The target is the ATP-binding protein of a bacterial NitT/TauT family transport system, the kind of subunit that powers an ABC transporter. The site is a largely nonpolar surface that runs from L-rich and aromatic patches on its helices and loops across the neighbouring strands, bordered by charged side chains. The binder is a nanobody. All structures and binding outcomes described here come from computer prediction, and none has been measured.

Target sequence: MTSSEPIISLKQVSKSFGKAGAASSYVAVDGLDLQIGQGQMLALLGKTGCGKSTIFNMIAGLTEPTSGIVTVDGRNPFREFDSFRGRIAIVFQNDRLLPWRTAIQNVELGLEMLDIPAEKRRATAMQWLTTLGLRGHENDYPHALSGGMRQRVSIARAFATDANILLCDEPFSALDEMTGRALRAEFARLVKQNGKTAVFITHSINEALEIGDRIVVLKRPANIAVDLPLTAATTDVEKEKIRGQIQGVLAA

Starting nanobody: QVQLVESGGGLVQAGGSLRLSCAASGRTFSNLIMGWFRQAPGKEREFVAAIIWTLLLPYYADSVKGRFTISRDNAKNTVYLQMNSLKPEDTAVYYCAAQVELLDLEDPNNVDYWGQGTQVTVSS

Co-folded model of the target and the binder:
Amino acid sequence: MTSSEPIISLKQVSKSFGKAGAASSYVAVDGLDLQIGQGQMLALLGKTGCGKSTIFNMIAGLTEPTSGIVTVDGRNPFREFDSFRGRIAIVFQNDRLLPWRTAIQNVELGLEMLDIPAEKRRATAMQWLTTLGLRGHENDYPHALSGGMRQRVSIARAFATDANILLCDEPFSALDEMTGRALRAEFARLVKQNGKTAVFITHSINEALEIGDRIVVLKRPANIAVDLPLTAATTDVEKEKIRGQIQGVLAA
Amino acid sequence: QVQLVESGGGLVQAGGSLRLSCAASGRTFSNLIMGWFRQAPGKEREFVAAIIWTLLLPYYADSVKGRFTISRDNAKNTVYLQMNSLKPEDTAVYYCAAQVELLDLEDPNNVDYWGQGTQVTVSS
């Protein structure tokens, strides 16, 4: 019986920082094995400094491992860099919108960099703004948008390039609870409806339990302390047991 | 080892335009996060712009937004800075910069490779 090949694979991955010959080097990731299936929404949790950002950057092709193998969407992102263009999109905690561009012009940005013709990129950007409830605001500059609306534009930008993989760095933590809750639910729905694979870094256990279909908790140096699936069948009682387990690991 | 060589600096009248180029050479340059910093007399180096090619995202300092455009030609291993609507305040030595890993883009201490710099002078 063959299993599905993962869309993201880290095999025996280690990463050390520090100069050769220094008194000591800093080990950020130590022999990590992590495979992420196509269509998974993985929540990545851990204390500050546990290596979450290092793993995130390795998947994005921005930090090469010291040893081990990283494969993303069938490619080594460190050797096949040019063919990797447009295969990952990122959602940041801060929206990072270009303030001199309107909402639709911000959503078009990745398509422009992929040399998509203006007619097609504008149509695609308009579709995503409409999907995210921003019809009528397409010509607004970021200063005229609320924090929630700005993050919706940022999400539209990430979806517009049709990347298979979404990497999210605390994408909801800058929003108030009510706005963040609504946007989390909508984001999770869109990821699933569009068949995307998502990895999102969060410090919020509640967020991970609400929208992740898998929770991974890292310990320092980055290695897996908890790896648990979540499904529609997971009961509230089971979620409370999972919360307690995660809380115990993070308190250690 | 990566070498960065800038060109395109010079003297220009306020309101004018210049295009800076930075040619990169080295075995890892295709994965580099490339950008520009500048240093005016008596000031510290300040971030101008950077591009993270895998993420298709440019980044700009507030002072240059809407006037400067960063781009990259991977076939030529070259990063460009198109500078429009130049002001006397843009007068500085412009340095090509490269980081091997994604860290705070605005912190010059995170830069792994610097070019030699090219002078841009904007007259009133």

Residues are numbered sequentially along each chain, without an antibody numbering scheme. In the starting model, the nanobody's CDR2 stretches across target L62, F81, F92 and M113, with CDR1 beside target F81 and CDR3 reaching toward target K15. Every mutation is in the nanobody and is made on the best design so far, initially the starting sequence.

## Design 1: N31S+L57G+Y59W

In CDR1, N31 lies against target F81 and hydrogen bonds to the backbone of target F78. In CDR2, L57 touches target F92 and R157, while Y59 rests on target R96 and hydrogen bonds to it.

The design ranks worse than the start, and the model cannot place it with confidence. Glycine removes a nonpolar side chain, tryptophan lacks the tyrosine hydroxyl, and serine has less reach than asparagine. Any of these could be responsible.

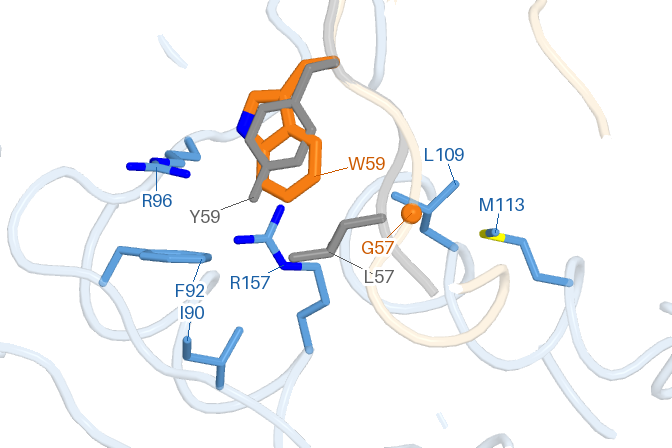
Y59W and L57G, laid onto the earlier pose near target F92, R96 and R157, with old side chains gray, new ones orange and target residues blue. Only one of the repeated predictions is pictured each time, with dashes for its possible hydrogen bonds; the description keeps to bonds found in a majority of the models.

## Design 2: I52V+E101G+L102W

I52 in CDR2 contacts target L62. In CDR3, E101 forms a salt bridge with target K15 and touches target T63, and L102 sits against target N57 and L62.

Predicted binding is reduced, again without a reliable pose. The mutations remove a charge partner and resize both side chains that meet target L62, but their effects cannot be separated.

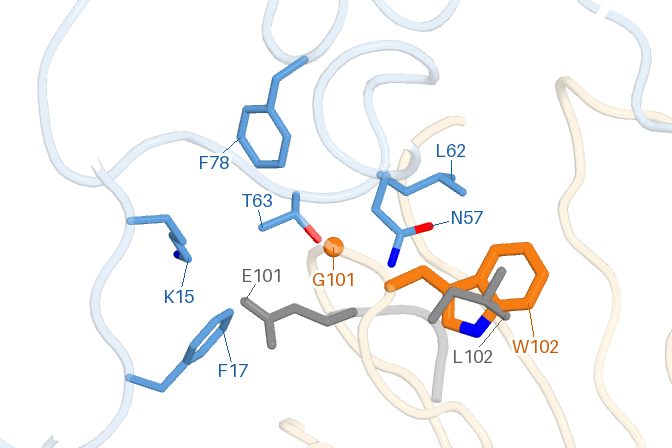
L102W and E101G, shown with target K15, N57, L62 and T63.

## Design 3: I52P

This mutation changes only I52, the isoleucine resting on target L62.

It is predicted to weaken binding, and no dependable placement emerges. Proline has less reach, lacks a backbone NH and restricts the chain, so it may disturb the shape of CDR2 as well as the contact.

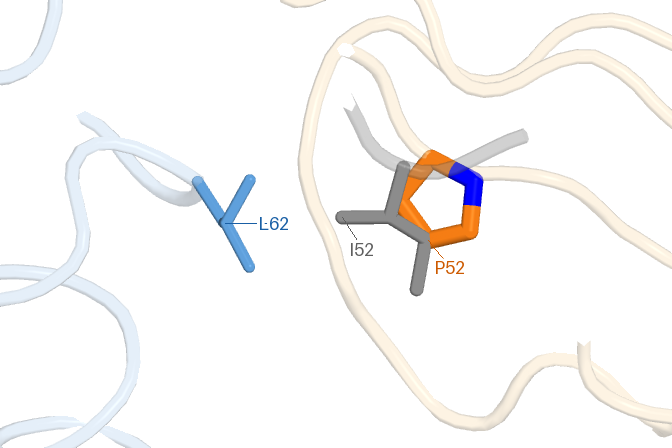
I52P beside target L62.

## Design 4: E101Y

Tyrosine replaces the CDR3 glutamate that pairs with target K15 and lies against target T63.

The result is a predicted loss, with the pose left uncertain. A neutral ring cannot form a salt bridge with lysine. Since design 2 also removes this glutamate and also ranks worse, the negative charge probably matters, although the ring's bulk could contribute here.

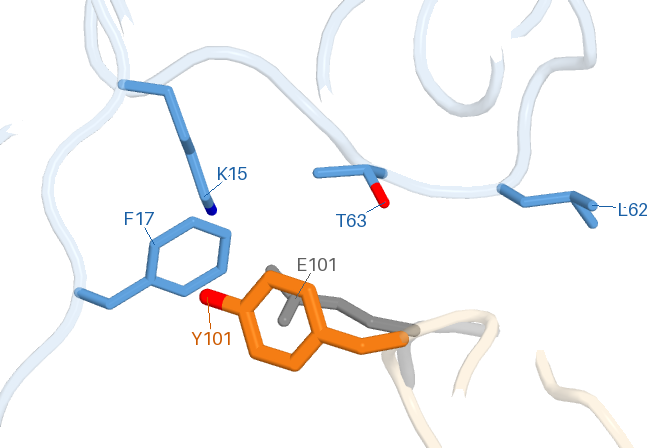
E101Y, laid onto the earlier pose, with target K15, F17, L62 and T63.

## Design 5: I52T

The isoleucine on target L62 becomes threonine, which is also branched at the beta carbon but is smaller and carries a hydroxyl.

This design scores below the start and yields no trustworthy pose. A leucine side chain offers a hydroxyl nothing to bond with, so branching alone is apparently insufficient at this position.

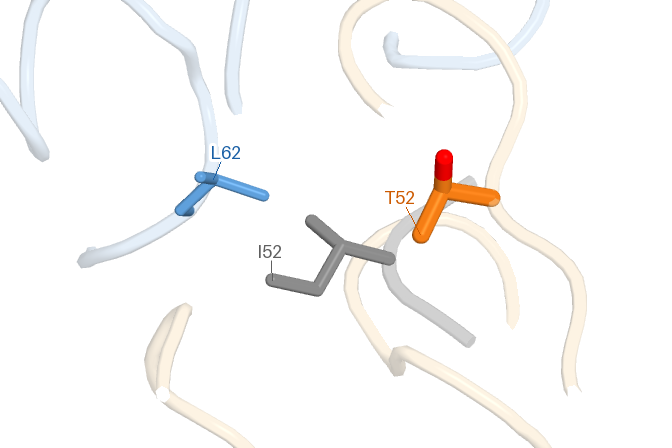
I52T next to target L62.

## Design 6: T54Y

T54 in CDR2 lies against target F81. The mutation puts a large aromatic side chain in its place.

Predicted binding falls, and the model settles on no convincing arrangement. Although aromatic rings can pair well, this one may be too bulky and rigid for the space beside target F81.

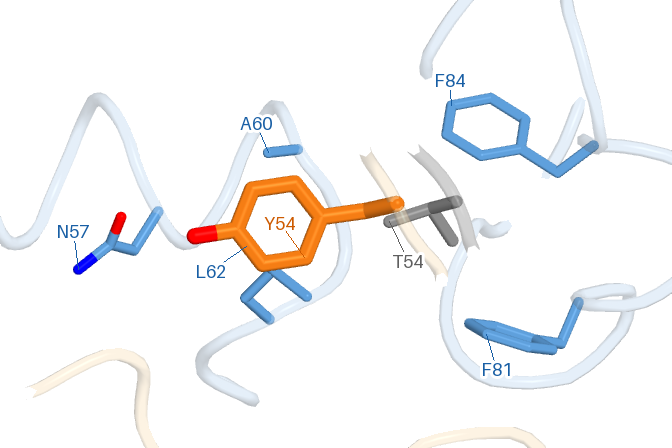
T54Y, laid onto the earlier pose, among target A60, L62, F81 and F84.

## Design 7: L32K

L32 in CDR1 has no lasting contact with the target. Lysine replaces its nonpolar side chain with a flexible, positively charged one.

The mutation is predicted to strengthen binding and is carried forward in the new best design so far. K32 makes no consistent contact in this model either. Elsewhere, nanobody E101 now touches target F78, and the backbone of nanobody L102 hydrogen bonds to target T63. The effect may be indirect, through the seating of the loops, but the contacts at position 32 do not explain it.

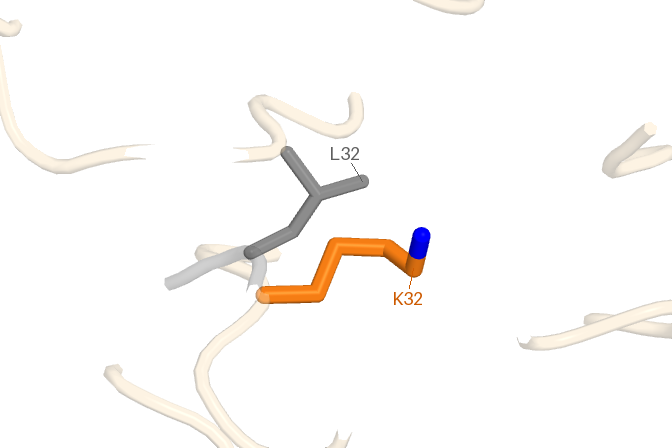
L32K, with no target residue close enough to be drawn.

## Design 8: I52M

With K32 in place, I52 still contacts target L62. Methionine keeps the position nonpolar but is longer and unbranched.

The design ranks worse than design 7. M52 holds no stable contact with the target, and nanobody Y59 loses its hydrogen bond to target R96. Together with the proline and threonine results, this suggests that the position needs both the shape and the nonpolar character of isoleucine.

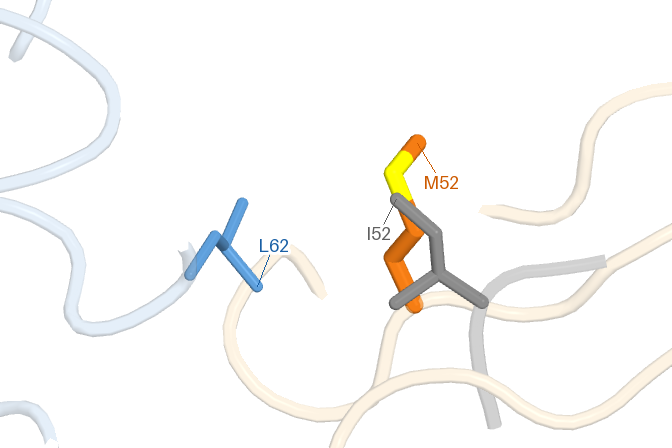
I52M and target L62.

## Design 9: P58L+V100K

P58 in CDR2 has no persistent target contact, while V100 in CDR3 rests against target F78.

The pair brings a large predicted gain, and both mutations are kept in the new best design so far. L58 lies against target L109 and M113, and its backbone hydrogen bonds to target R96. K100 only grazes target L62 and F78. In the nanobody, I52 and T54 also gain contacts with target F81 and F84 respectively, and T54 hydrogen bonds to target D82. The hydrogen bonds from nanobody Y59 to target R96 and from nanobody L102 to target T63 disappear, as does a contact between nanobody L103 and target F17.

Leucine plausibly helps by covering a nonpolar patch that proline leaves unused, and it may also free the CDR2 backbone. Neither mutation is tested alone, so the credit remains shared.

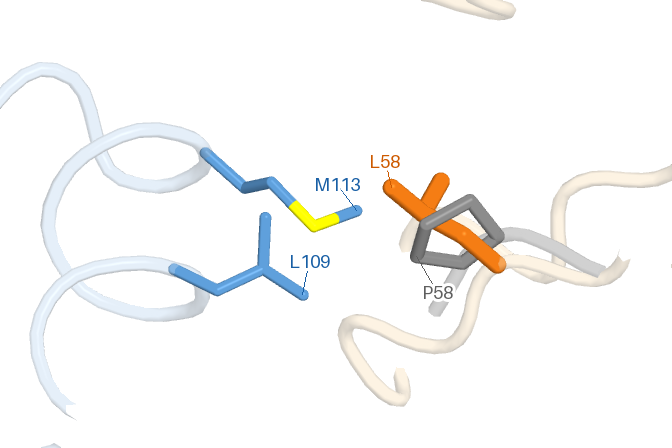
P58L with target L109 and M113, the old binder laid onto the new pose.

## Design 10: F29D+M34T+T54M

In CDR1, F29 touches target F78, and M34 makes no regular contact. T54 now lies against target F81, F84 and R85, hydrogen bonds to target D82, and shares a backbone hydrogen bond with target G86.

Predicted binding is essentially unchanged, so design 9 remains the best design so far. Neither D29 nor T34 engages the target. M54 touches target F81, D82 and R85 and keeps the backbone bond, but gives up the hydrogen bond to D82 and the contact with F84. Nanobody W53 picks up target M113, and nanobody L103 regains target F17.

Gains and losses may cancel. Flexible methionine could also be easier to accommodate than the tyrosine of design 6, though the surrounding sequences differ.

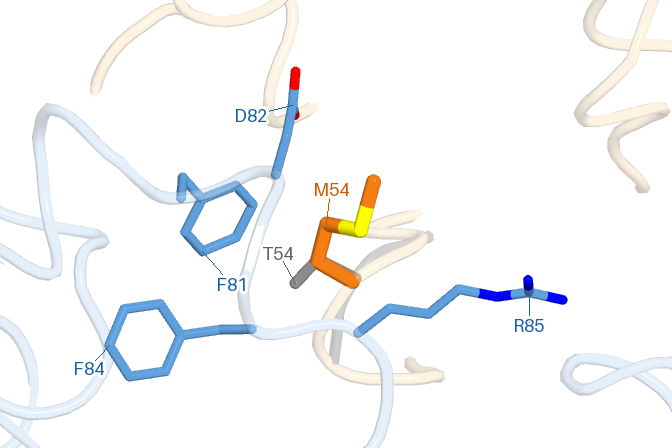
T54M among target F81, D82, F84 and R85.

## Design 11: K32P+L55I+L103G

In the design 9 model, K32 touches target F78 and F81 and hydrogen bonds to the backbones of target G61 and F78. L55 in CDR2 contacts target L62, F81 and I88. L103 in CDR3 has no sustained contact.

This combination scores above design 9, and all three mutations carry forward in the new best design so far. P32 rests on target F81, I55 retains target L62 and I88, and G103 stays clear of the target. Nanobody S30 and W53 gain contacts with target F81, and nanobody I33 with target L62. Meanwhile, nanobody I52 leaves target F81, and nanobody T54 loses target F84 and its bond to D82.

Proline may steady CDR1 against the phenylalanine ring, with nonpolar contact making up for lost hydrogen bonds. The share of each mutation is unknown.

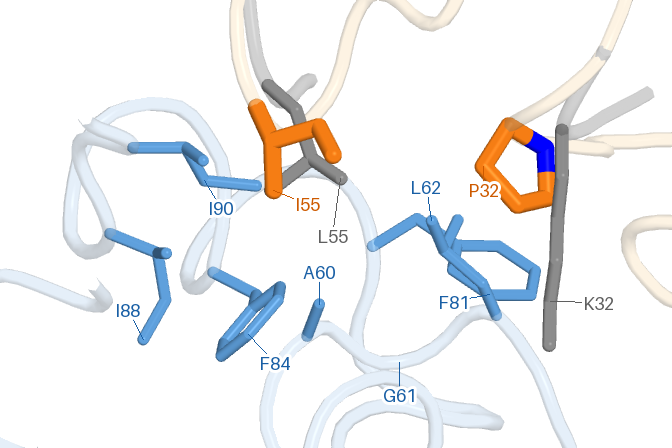
L55I and K32P, with target G61, L62, F81 and I88.

## Design 12: P32L+I55L

Both positions return to their starting residues. P32 has been touching target F81, and I55 target L62 and I88.

Predicted binding is reduced relative to design 11. L55 reaches the same partners as isoleucine, but L32 makes no lasting contact. Nanobody W53 leaves target F81 and gains a backbone hydrogen bond to target R85, while nanobody N31 moves onto F81. Framework R72 loses a salt bridge with target D82, along with its proximity to the like-charged target R85. The contacts point more toward position 32, but isoleucine's shape at 55 could also matter.

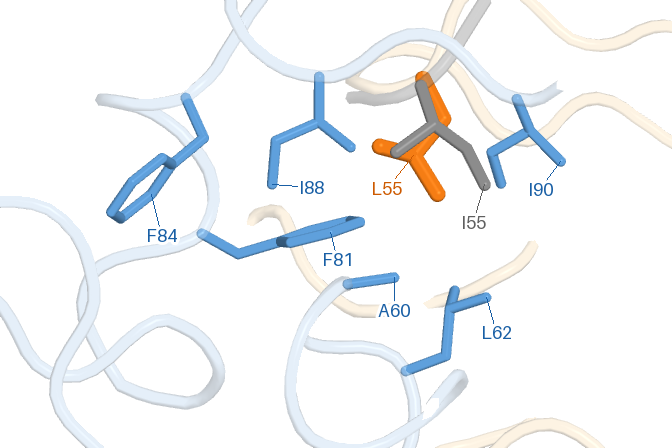
I55L with target L62, F81, I88 and I90.

## Design 13: P32L+L56G

P32 sits on target F81, while L56 in CDR2 nestles among target G86, G110, M113, L114 and T161.

The predicted loss is large. L32 again makes no stable contact, and G56 merely brushes target L109 and M113. Nanobody I33 and I55 lose target L62, and the backbone bond between nanobody T54 and target G86 breaks. New contacts, including one from nanobody I55 to target I90, evidently do not compensate. Design 12 shares P32L and suffers less, which suggests that emptying the pocket around L56 is the greater cost.

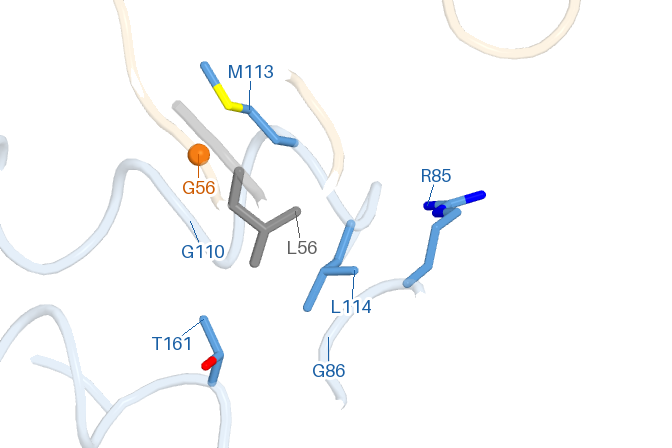
L56G amid target G86, G110, M113, L114 and T161.

## Design 14: L56V

Here only L56 changes, trading the leucine in the pocket by target M113 and L114 for a shorter, still nonpolar side chain.

The design scores below design 11. V56 keeps target G110 and M113 but no longer reaches G86, L114 or T161. This isolates position 56 and suggests that it needs enough length to fill the pocket.

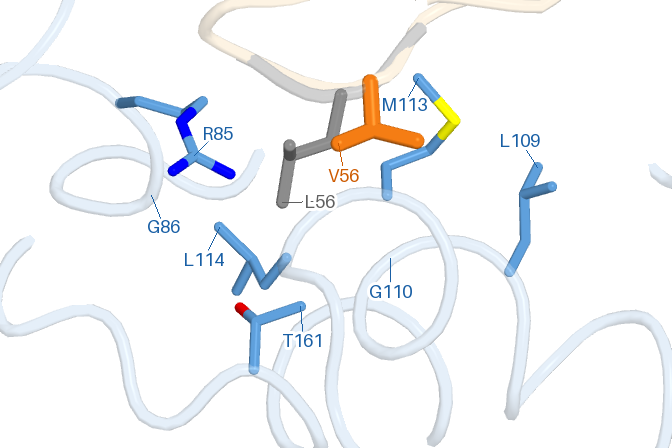
L56V with target G86, G110, M113, L114 and T161.

## Design 15: P32G+L56G

Glycine replaces both the proline on target F81 and the leucine between target G86, M113 and L114.

The design ranks far worse than design 11, and its pose shifts. G32 has no regular contact, and G56 only skims target L109. Nanobody S30, I33 and I51 lose target F81, L62 and M113 respectively, although nanobody W53 and E101 find new contacts. As in design 13, the vacant pocket is a likely cause, perhaps compounded by looser loops.

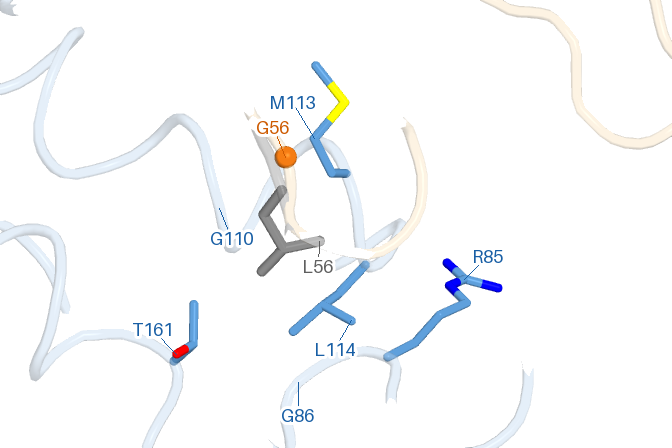
L56G, shown with target R85, G86, M113, L114 and T161.

## Design 16: L58I

L58 lies against target L109 and M113. Isoleucine has the same size but branches closer to the backbone.

The swap is predicted to weaken binding. I58 touches the same target residues, nanobody W53 gains a contact with target D82, and framework R72 loses its salt bridge to D82. A subtle change in CDR2 seating could be responsible, but the local contacts offer no clear explanation.

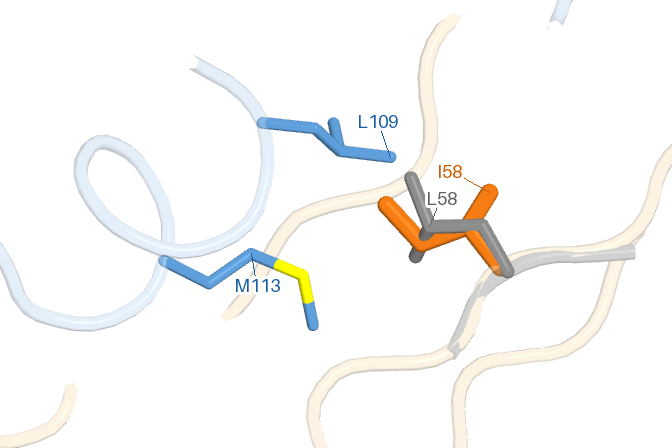
L58I beside target L109 and M113.

## The overall best design

Design 11 is the best overall. It ranks far better than the start, has a confidently predicted interface, and carries L32P+L55I+P58L+V100K+L103G.

Final nanobody: QVQLVESGGGLVQAGGSLRLSCAASGRTFSNPIMGWFRQAPGKEREFVAAIIWTILLLYYADSVKGRFTISRDNAKNTVYLQMNSLKPEDTAVYYCAAQKELGDLEDPNNVDYWGQGTQVTVSS

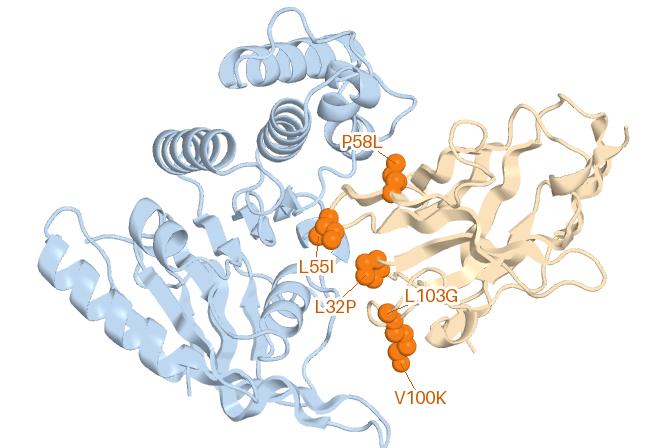
The whole final complex, with the target pale blue, the binder pale orange and side chains that differ from the start as orange spheres.

## What this target wants

The predictions favor a nonpolar CDR2 with closely fitted side chains. On the nanobody, position 56 prefers a leucine reaching target G110, M113, L114 and T161. Position 58 prefers leucine over isoleucine against target L109 and M113, and position 52 prefers isoleucine against target L62. Nanobody I55 covers target L62 and I88, while P32 and W53 meet target F81. Support for P32, I55, K100 and G103 comes only from combined mutations.

Around this core, the models favor an acidic residue at nanobody position 101, paired with target K15. The best model also has nanobody Y59 hydrogen bonding to target R96, nanobody R72 paired with target D82, and backbone bonds from nanobody T54 and L102 to target G86 and L62, though none is tested in isolation.

The predictions argue against shortening L56, placing proline, threonine or methionine at 52, and putting tyrosine at 54 or 101. Even swaps between similar nonpolar residues can reduce predicted binding here, so side-chain shape deserves as much attention as hydrophobicity.